# Designing a minibinder against translation initiation factor IF-1

The target is translation initiation factor IF-1 from Mesangiospermae.

Target sequence: MKEQKWSHEGLITESLPNGMFWVRLDNEDLILGYVSGRIRRSFISILPGDRVNFGVSHYDSTRGHIIYRLRNKDSND

Starting binder sequence: SEEEEDARDEAAFLAQDLVMDVRGGQYAHALRVLRNIARDPMMARFLRERLERMARTSPLARRVLRQFRRVEAAQ

Backbone model:
Amino acid sequence: MKEQKWSHEGLITESLPNGMFWVRLDNEDLILGYVSGRIRRSFISILPGDRVNFGVSHYDSTRGHIIYRLRNKDSND
Amino acid sequence: SEEEEDARDEAAFLAQDLVMDVRGGQYAHALRVLRNIARDPMMARFLRERLERMARTSPLARRVLRQFRRVEAAQ
Repeated sequence: MKEQKWSHEGLITESLPNGMFWVRLDNEDLILGYVSGRIRRSFISILPGDRVNFGVSHYDSTRGHIIYRLRNKDSND
Repeated sequence: SEEEEDARDEAAFLAQDLVMDVRGGQYAHALRVLRNIARDPMMARFLRERLERMARTSPLARRVLRQFRRVEAAQ
């Protein structure tokens, strides 16, 4: 696997009940995603307003997963 | 390894999505996803393992697993 255009920055716009999230990518696409098990095991909470690094699935392009929560530049959490 | 753990996590989400797709009647989409996964031997193994576990308590997962085995046998 080489660098492909499937890793994007985005904003969490909505939390869904089944552990999924709506993510608005910087190209303005709205896509549905879920957190990686690594994030779940680290007990990091993902909330609307958080910026994330998001990977589109190589197997299902209508879905993706949240890779990391990004630090806010202002550190105003 | 971290890479294997990440791949197992992805397989778990794909398995859940496939079951939900079948429940919602998205059969053609589910089939396309199964074919894509079958091209990647490591992901196919992790998906099969996850579906085998789910099939013990989920009739829908059993149906997905049966279809996946057919896809794998075809290619």

All structures and binding effects described here are computed predictions, not experimental measurements.

## 1. L14G

Problem: L14, in the binder's first helix, rests against target Y59. What happens when glycine takes its place?

Solution: The design underperforms the starting baseline in silico, and the model cannot place it reliably on the target. Glycine has no side chain to cover the tyrosine ring and tends to destabilize helices, so either effect could be responsible.

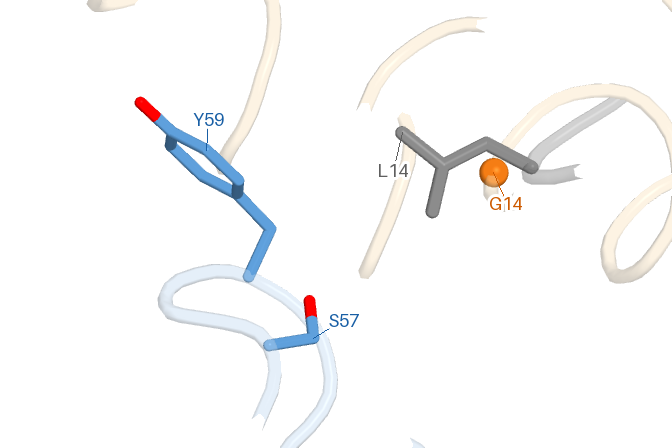
L14G beside target S57 and Y59, with the old side chain in gray, the new one in orange and target residues in blue. Here and below, any dashes link polar atoms that lie close in one sampled model; the text follows the consensus of the predictions, so the two can differ.

## 2. E2S

Problem: Binder E2, near the start of helix 1, forms a salt bridge with target R38. How does an uncharged serine compare?

Solution: The two rank about the same, so the baseline stays. S2 makes no lasting contact with the target, which suggests that this peripheral salt bridge contributes little.

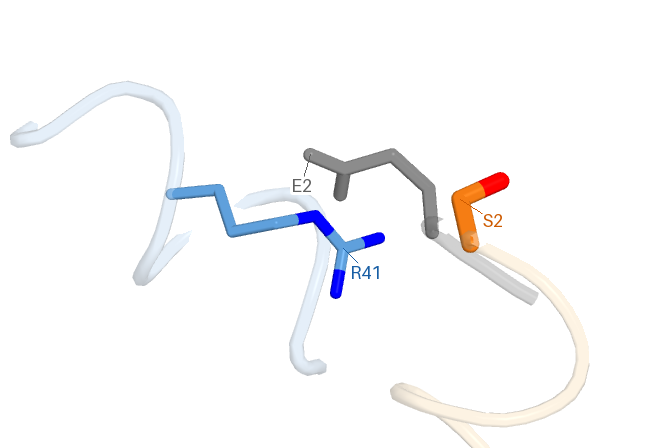
E2S with target R41, the old binder overlaid on the new pose.

## 3. V33I

Problem: V33, in binder helix 2, lies against target D60. What does isoleucine, one carbon larger, do here?

Solution: The substitution is computed to be unfavorable and is dropped. No dependable binding arrangement emerges. Both residues are branched and nonpolar, so the space may simply be too tight for more bulk.

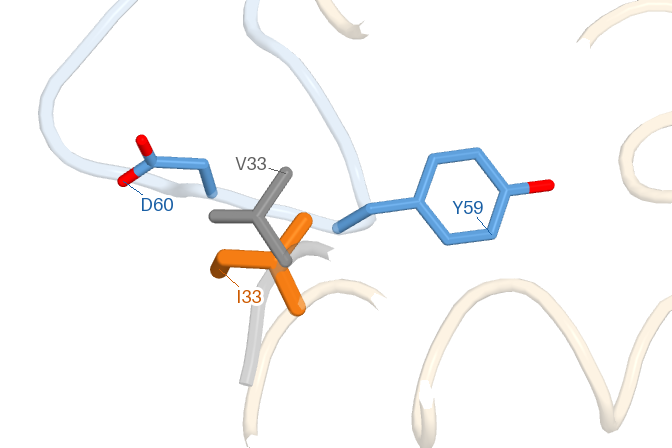
V33I near target Y59 and D60.

## 4. E10D

Problem: Binder E10, in helix 1, touches target Y59. Does it matter if aspartate carries the same charge on a shorter side chain?

Solution: This design ranks worse than the baseline, and its position on the target is uncertain. With charge unchanged, glutamate's extra reach toward the tyrosine is a plausible explanation, as is its greater preference for helices.

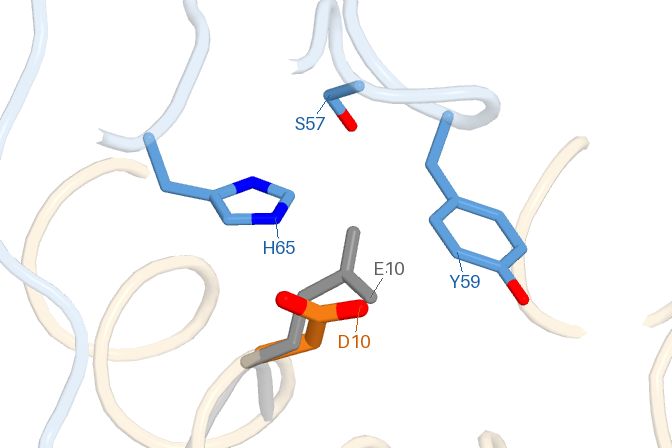
E10D with target S57, Y59 and H65, the variant overlaid on the earlier design's pose.

## 5. D6E

Problem: D6, in binder helix 1, only grazes target R38. What comes of lengthening it to glutamate?

Solution: The computed outcome is neutral, and the baseline keeps D6. A longer acid could in principle pair with the arginine, but E6 finds no consistent partner on the target.

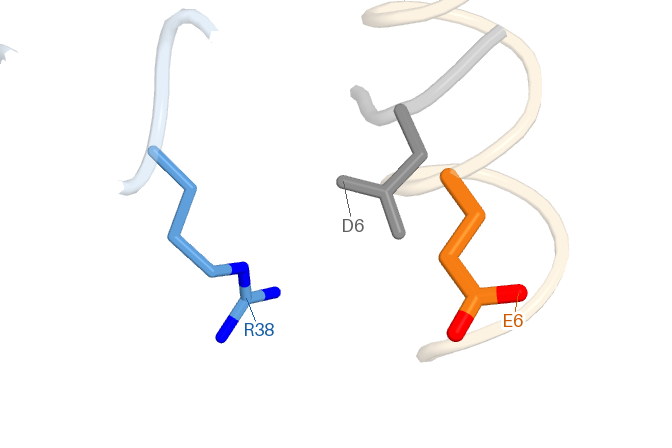
D6E beside target R38.

## 6. L14V

Problem: How does valine fare in place of binder L14, which contacts target Y59?

Solution: It underperforms in silico, leaving no trustworthy model of the complex, and L14 stays. Valine is hydrophobic but shorter than leucine and less suited to a helix. Together with the glycine result, this suggests that the position needs enough bulk to reach the ring.

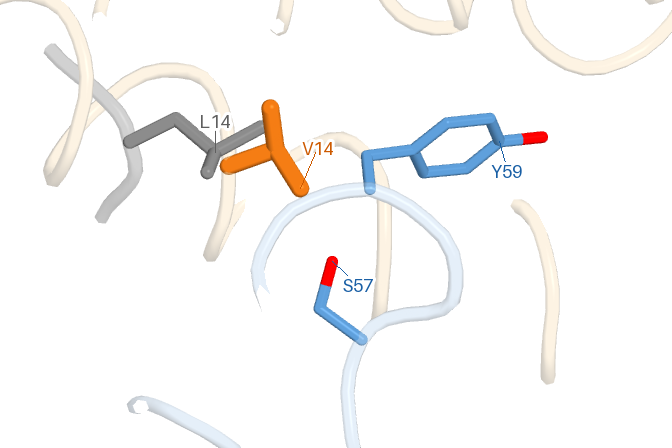
L14V near target S57 and Y59.

## 7. D6Q

Problem: Binder D6 has only a marginal contact with target R38. What is the effect of neutral glutamine?

Solution: The design ranks level with the baseline and is not adopted. Q6 holds no stable contact, although binder E5 gains a salt bridge with target R41. Neither substitution at position 6 shifts the ranking, so the site seems to matter little.

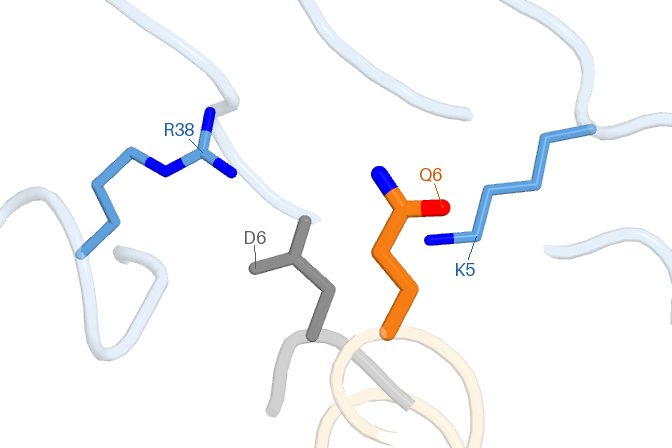
D6Q with target K5 and R38.

## 8. D40Q

Problem: D40, in the binder loop after helix 2, both touches target Y59 and hydrogen-bonds to it. How does glutamine compare?

Solution: D40Q is computed to be unfavorable, and the model fails to settle on a bound arrangement. Glutamine can also form hydrogen bonds, but it is longer and uncharged, and may not match aspartate's geometry against the tyrosine. The baseline retains D40.

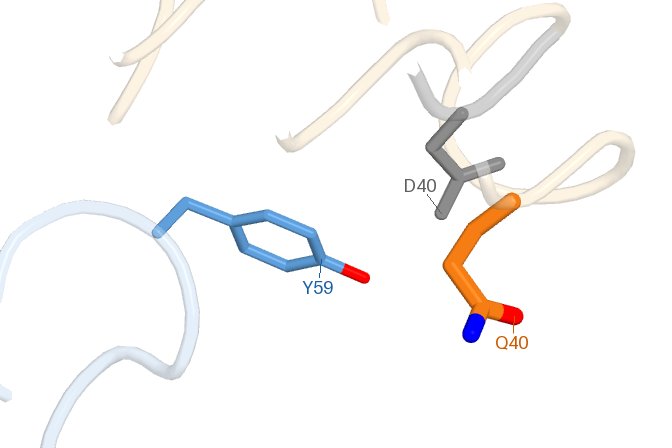
D40Q beside target Y59.

## 9. D21E

Problem: Binder D21, in helix 1, sits close to another negative charge, target D60. What follows from extending it to glutamate?

Solution: The design outperforms the baseline by a wide margin in silico and replaces it. E21 is still near target D60 but now forms a salt bridge with target R63, probably thanks to its longer reach. Binder E5 also pairs with target R41, but that pair appeared with D6Q to no benefit, making the R63 bridge the likelier cause.

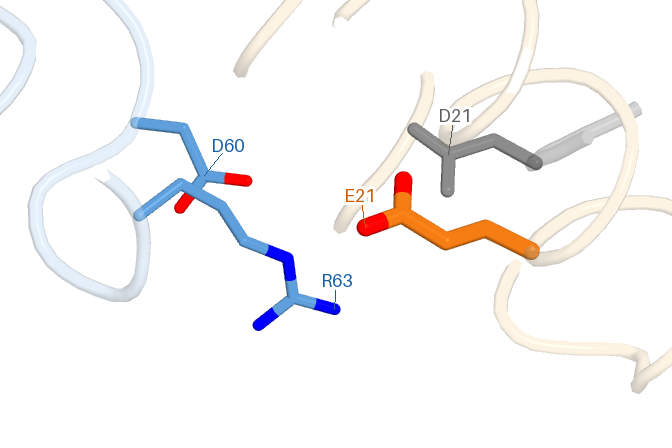
D21E with target D60 and R63.

## 10. D9E

Problem: In the new baseline, D9 of binder helix 1 touches target S36 and hydrogen-bonds to the backbone of target G37. What does the same lengthening do here?

Solution: It ranks worse and is set aside. E9 keeps the backbone hydrogen bond but no longer touches S36, and binder D17 loses its packing against target R63. The longer side chain may preserve the bond only by shifting how the helix sits.

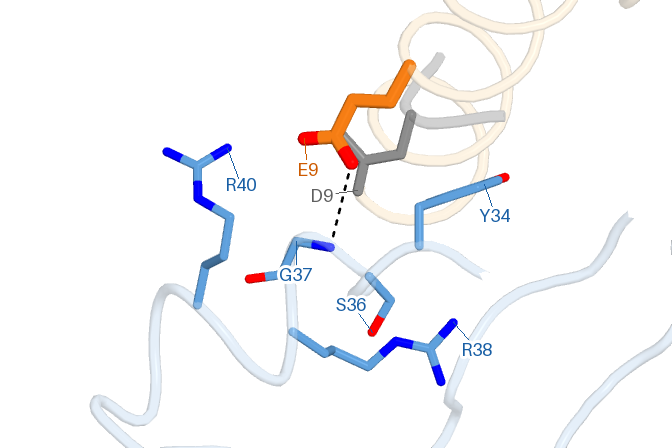
D9E among target Y34, S36, G37, R38 and R40.

## 11. E10D

Problem: With E21 in place, binder E10 hydrogen-bonds to target S57 and lies against target Y59. How does aspartate fare in this setting?

Solution: It is computed to be strongly unfavorable, with no reliable placement of the binder, so E10 remains. Shortening this residue has now hurt on two backgrounds, which supports the idea that its length lets it reach its partners.

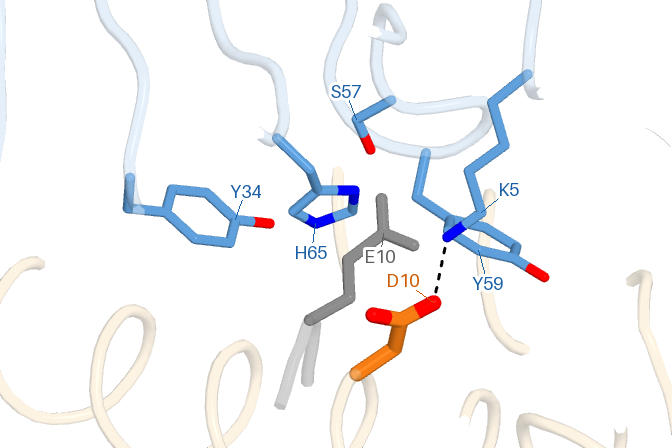
E10D with target K5, Y34, S57, Y59 and H65.

## 12. M43F

Problem: M43, in binder helix 3, also contacts target Y59. What happens with an aromatic phenylalanine there?

Solution: The design ranks far worse than the baseline and is discarded. The model cannot dock it convincingly. Aromatic rings often pair well, but a rigid ring may not fit a space that flexible methionine can adapt to.

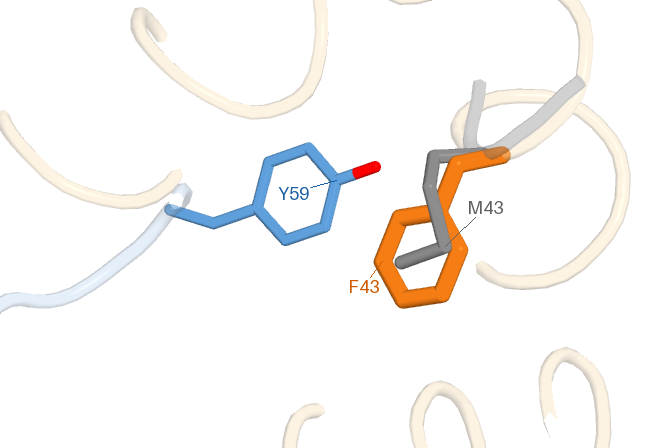
M43F beside target Y59.

## 13. M43V

Problem: What if binder M43, lying against target Y59, becomes the smaller valine?

Solution: This design underperforms badly in silico, its bound position is unresolved, and M43 is kept. Since both a bulkier and a shorter hydrophobic residue do poorly, the site probably depends on methionine's long, unbranched shape.

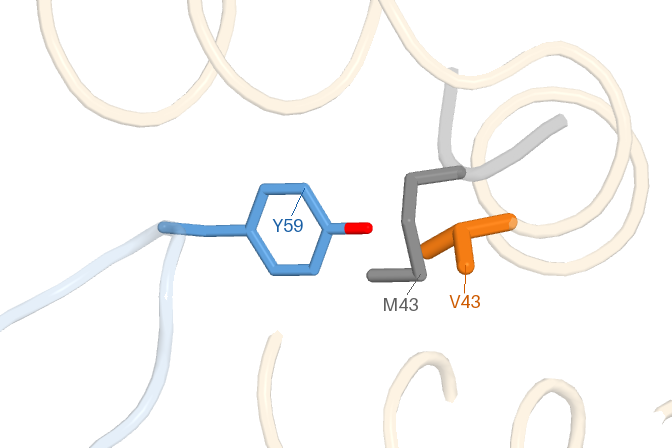
M43V beside target Y59.

## 14. V33E

Problem: Binder V33 offers a nonpolar surface to target D60. How does glutamate change the picture?

Solution: The substitution is computed to be highly unfavorable and is not kept. No clear binding mode is predicted. Glutamate would put a negative charge beside D60 and, like isoleucine, is larger than valine, so repulsion may compound crowding.

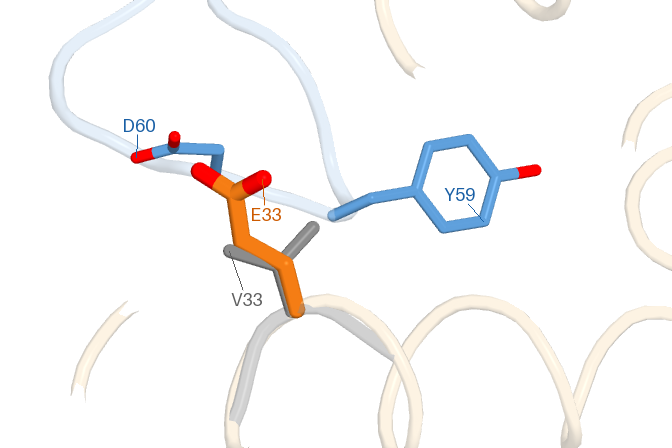
V33E with target Y59 and D60, the variant overlaid on the earlier design's pose.

## 15. D17V

Problem: D17, in binder helix 1, touches target R63 and forms a salt bridge with it, while sitting near the like charge of target D60. What results from a swap to valine?

Solution: The design ranks better and becomes the baseline. V17 gives up the salt bridge but stays against R63, and binder F13 gains contacts with target L32 and G33. Relief of repulsion from D60 and closer packing probably outweigh the lost bridge, especially as binder E21 already supplies a charged partner for R63.

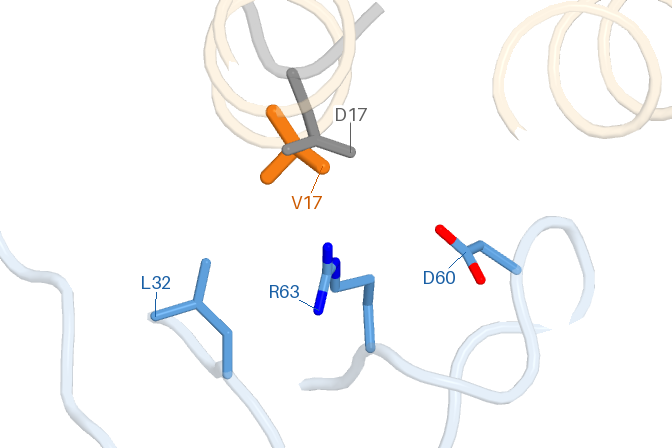
D17V with target L32, D60 and R63.

## 16. L14F

Problem: Binder L14 still rests against target Y59. How does phenylalanine perform in its place?

Solution: It outperforms the baseline in silico and is carried forward. F14 keeps the Y59 contact and extends to target S57, D60 and R63. The broad ring seems to fill space that leucine leaves open, consistent with the poor results for glycine and valine.

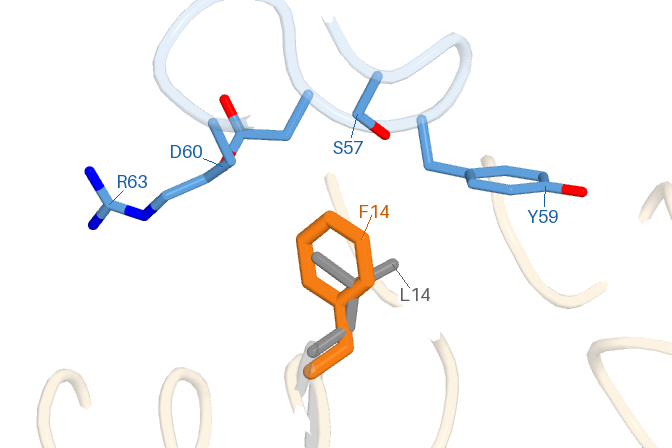
L14F among target S57, Y59, D60 and R63.

## 17. D9N

Problem: Binder D9 hydrogen-bonds to the backbone of target G37. What does asparagine, similar in size but neutral, do here?

Solution: D9N is computed to be unfavorable, so the baseline stands. N9 loses the hydrogen bond and touches target Y34 instead. A charged carboxylate is probably the better acceptor for the backbone, and the D9E result suggests that length matters too.

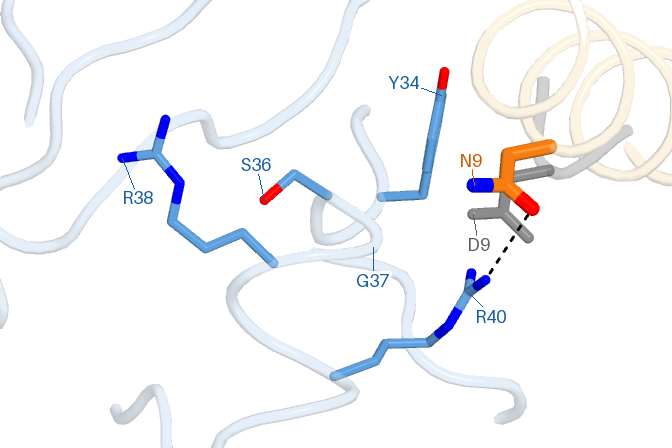
D9N among target Y34, S36, G37, R38 and R40.

## What this target wants from a binder

The best design combines D21E, D17V and L14F. It ranks far better than the starting binder, and its interface is predicted with confidence.

Final binder sequence: SEEEEDARDEAAFFAQVLVMEVRGGQYAHALRVLRNIARDPMMARFLRERLERMARTSPLARRVLRQFRRVEAAQ

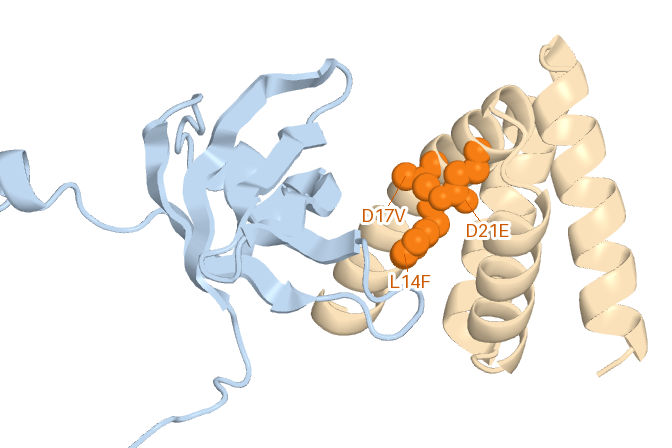
The final complex, with the target in pale blue, the binder in pale orange and the side chains that differ from the start as orange spheres.

The predictions favor a close-fitting pocket around target Y59, formed by binder E10, F14, N36, I37, D40 and M43. Among the residues tried, the preferences are a large aromatic at 14, a flexible methionine at 43, a short acid at 40, and a glutamate at 10 long enough to hydrogen-bond to target S57.

Around target D60 and R63, they favor small, nonpolar side chains at binder positions 17 and 33, with a long acid at 21 to reach R63. Near target G37, a short acid at binder position 9 does best. Binder F13, which covers target M20, L32, G33, Y34 and R63, also contributes to the modelled interface, as do the hydrogen bonds from binder Q16 to target N18 and binder H29 to target D60. These residues, like N36 and I37, are untested by substitution.

The computed results argue against shrinking binder positions 10 or 14, enlarging 33, replacing D9, D40 or M43 with the alternatives tried, or placing acids at 17 or 33 beside target D60. The substitutions at binder positions 2 and 6, near target R38, make little predicted difference.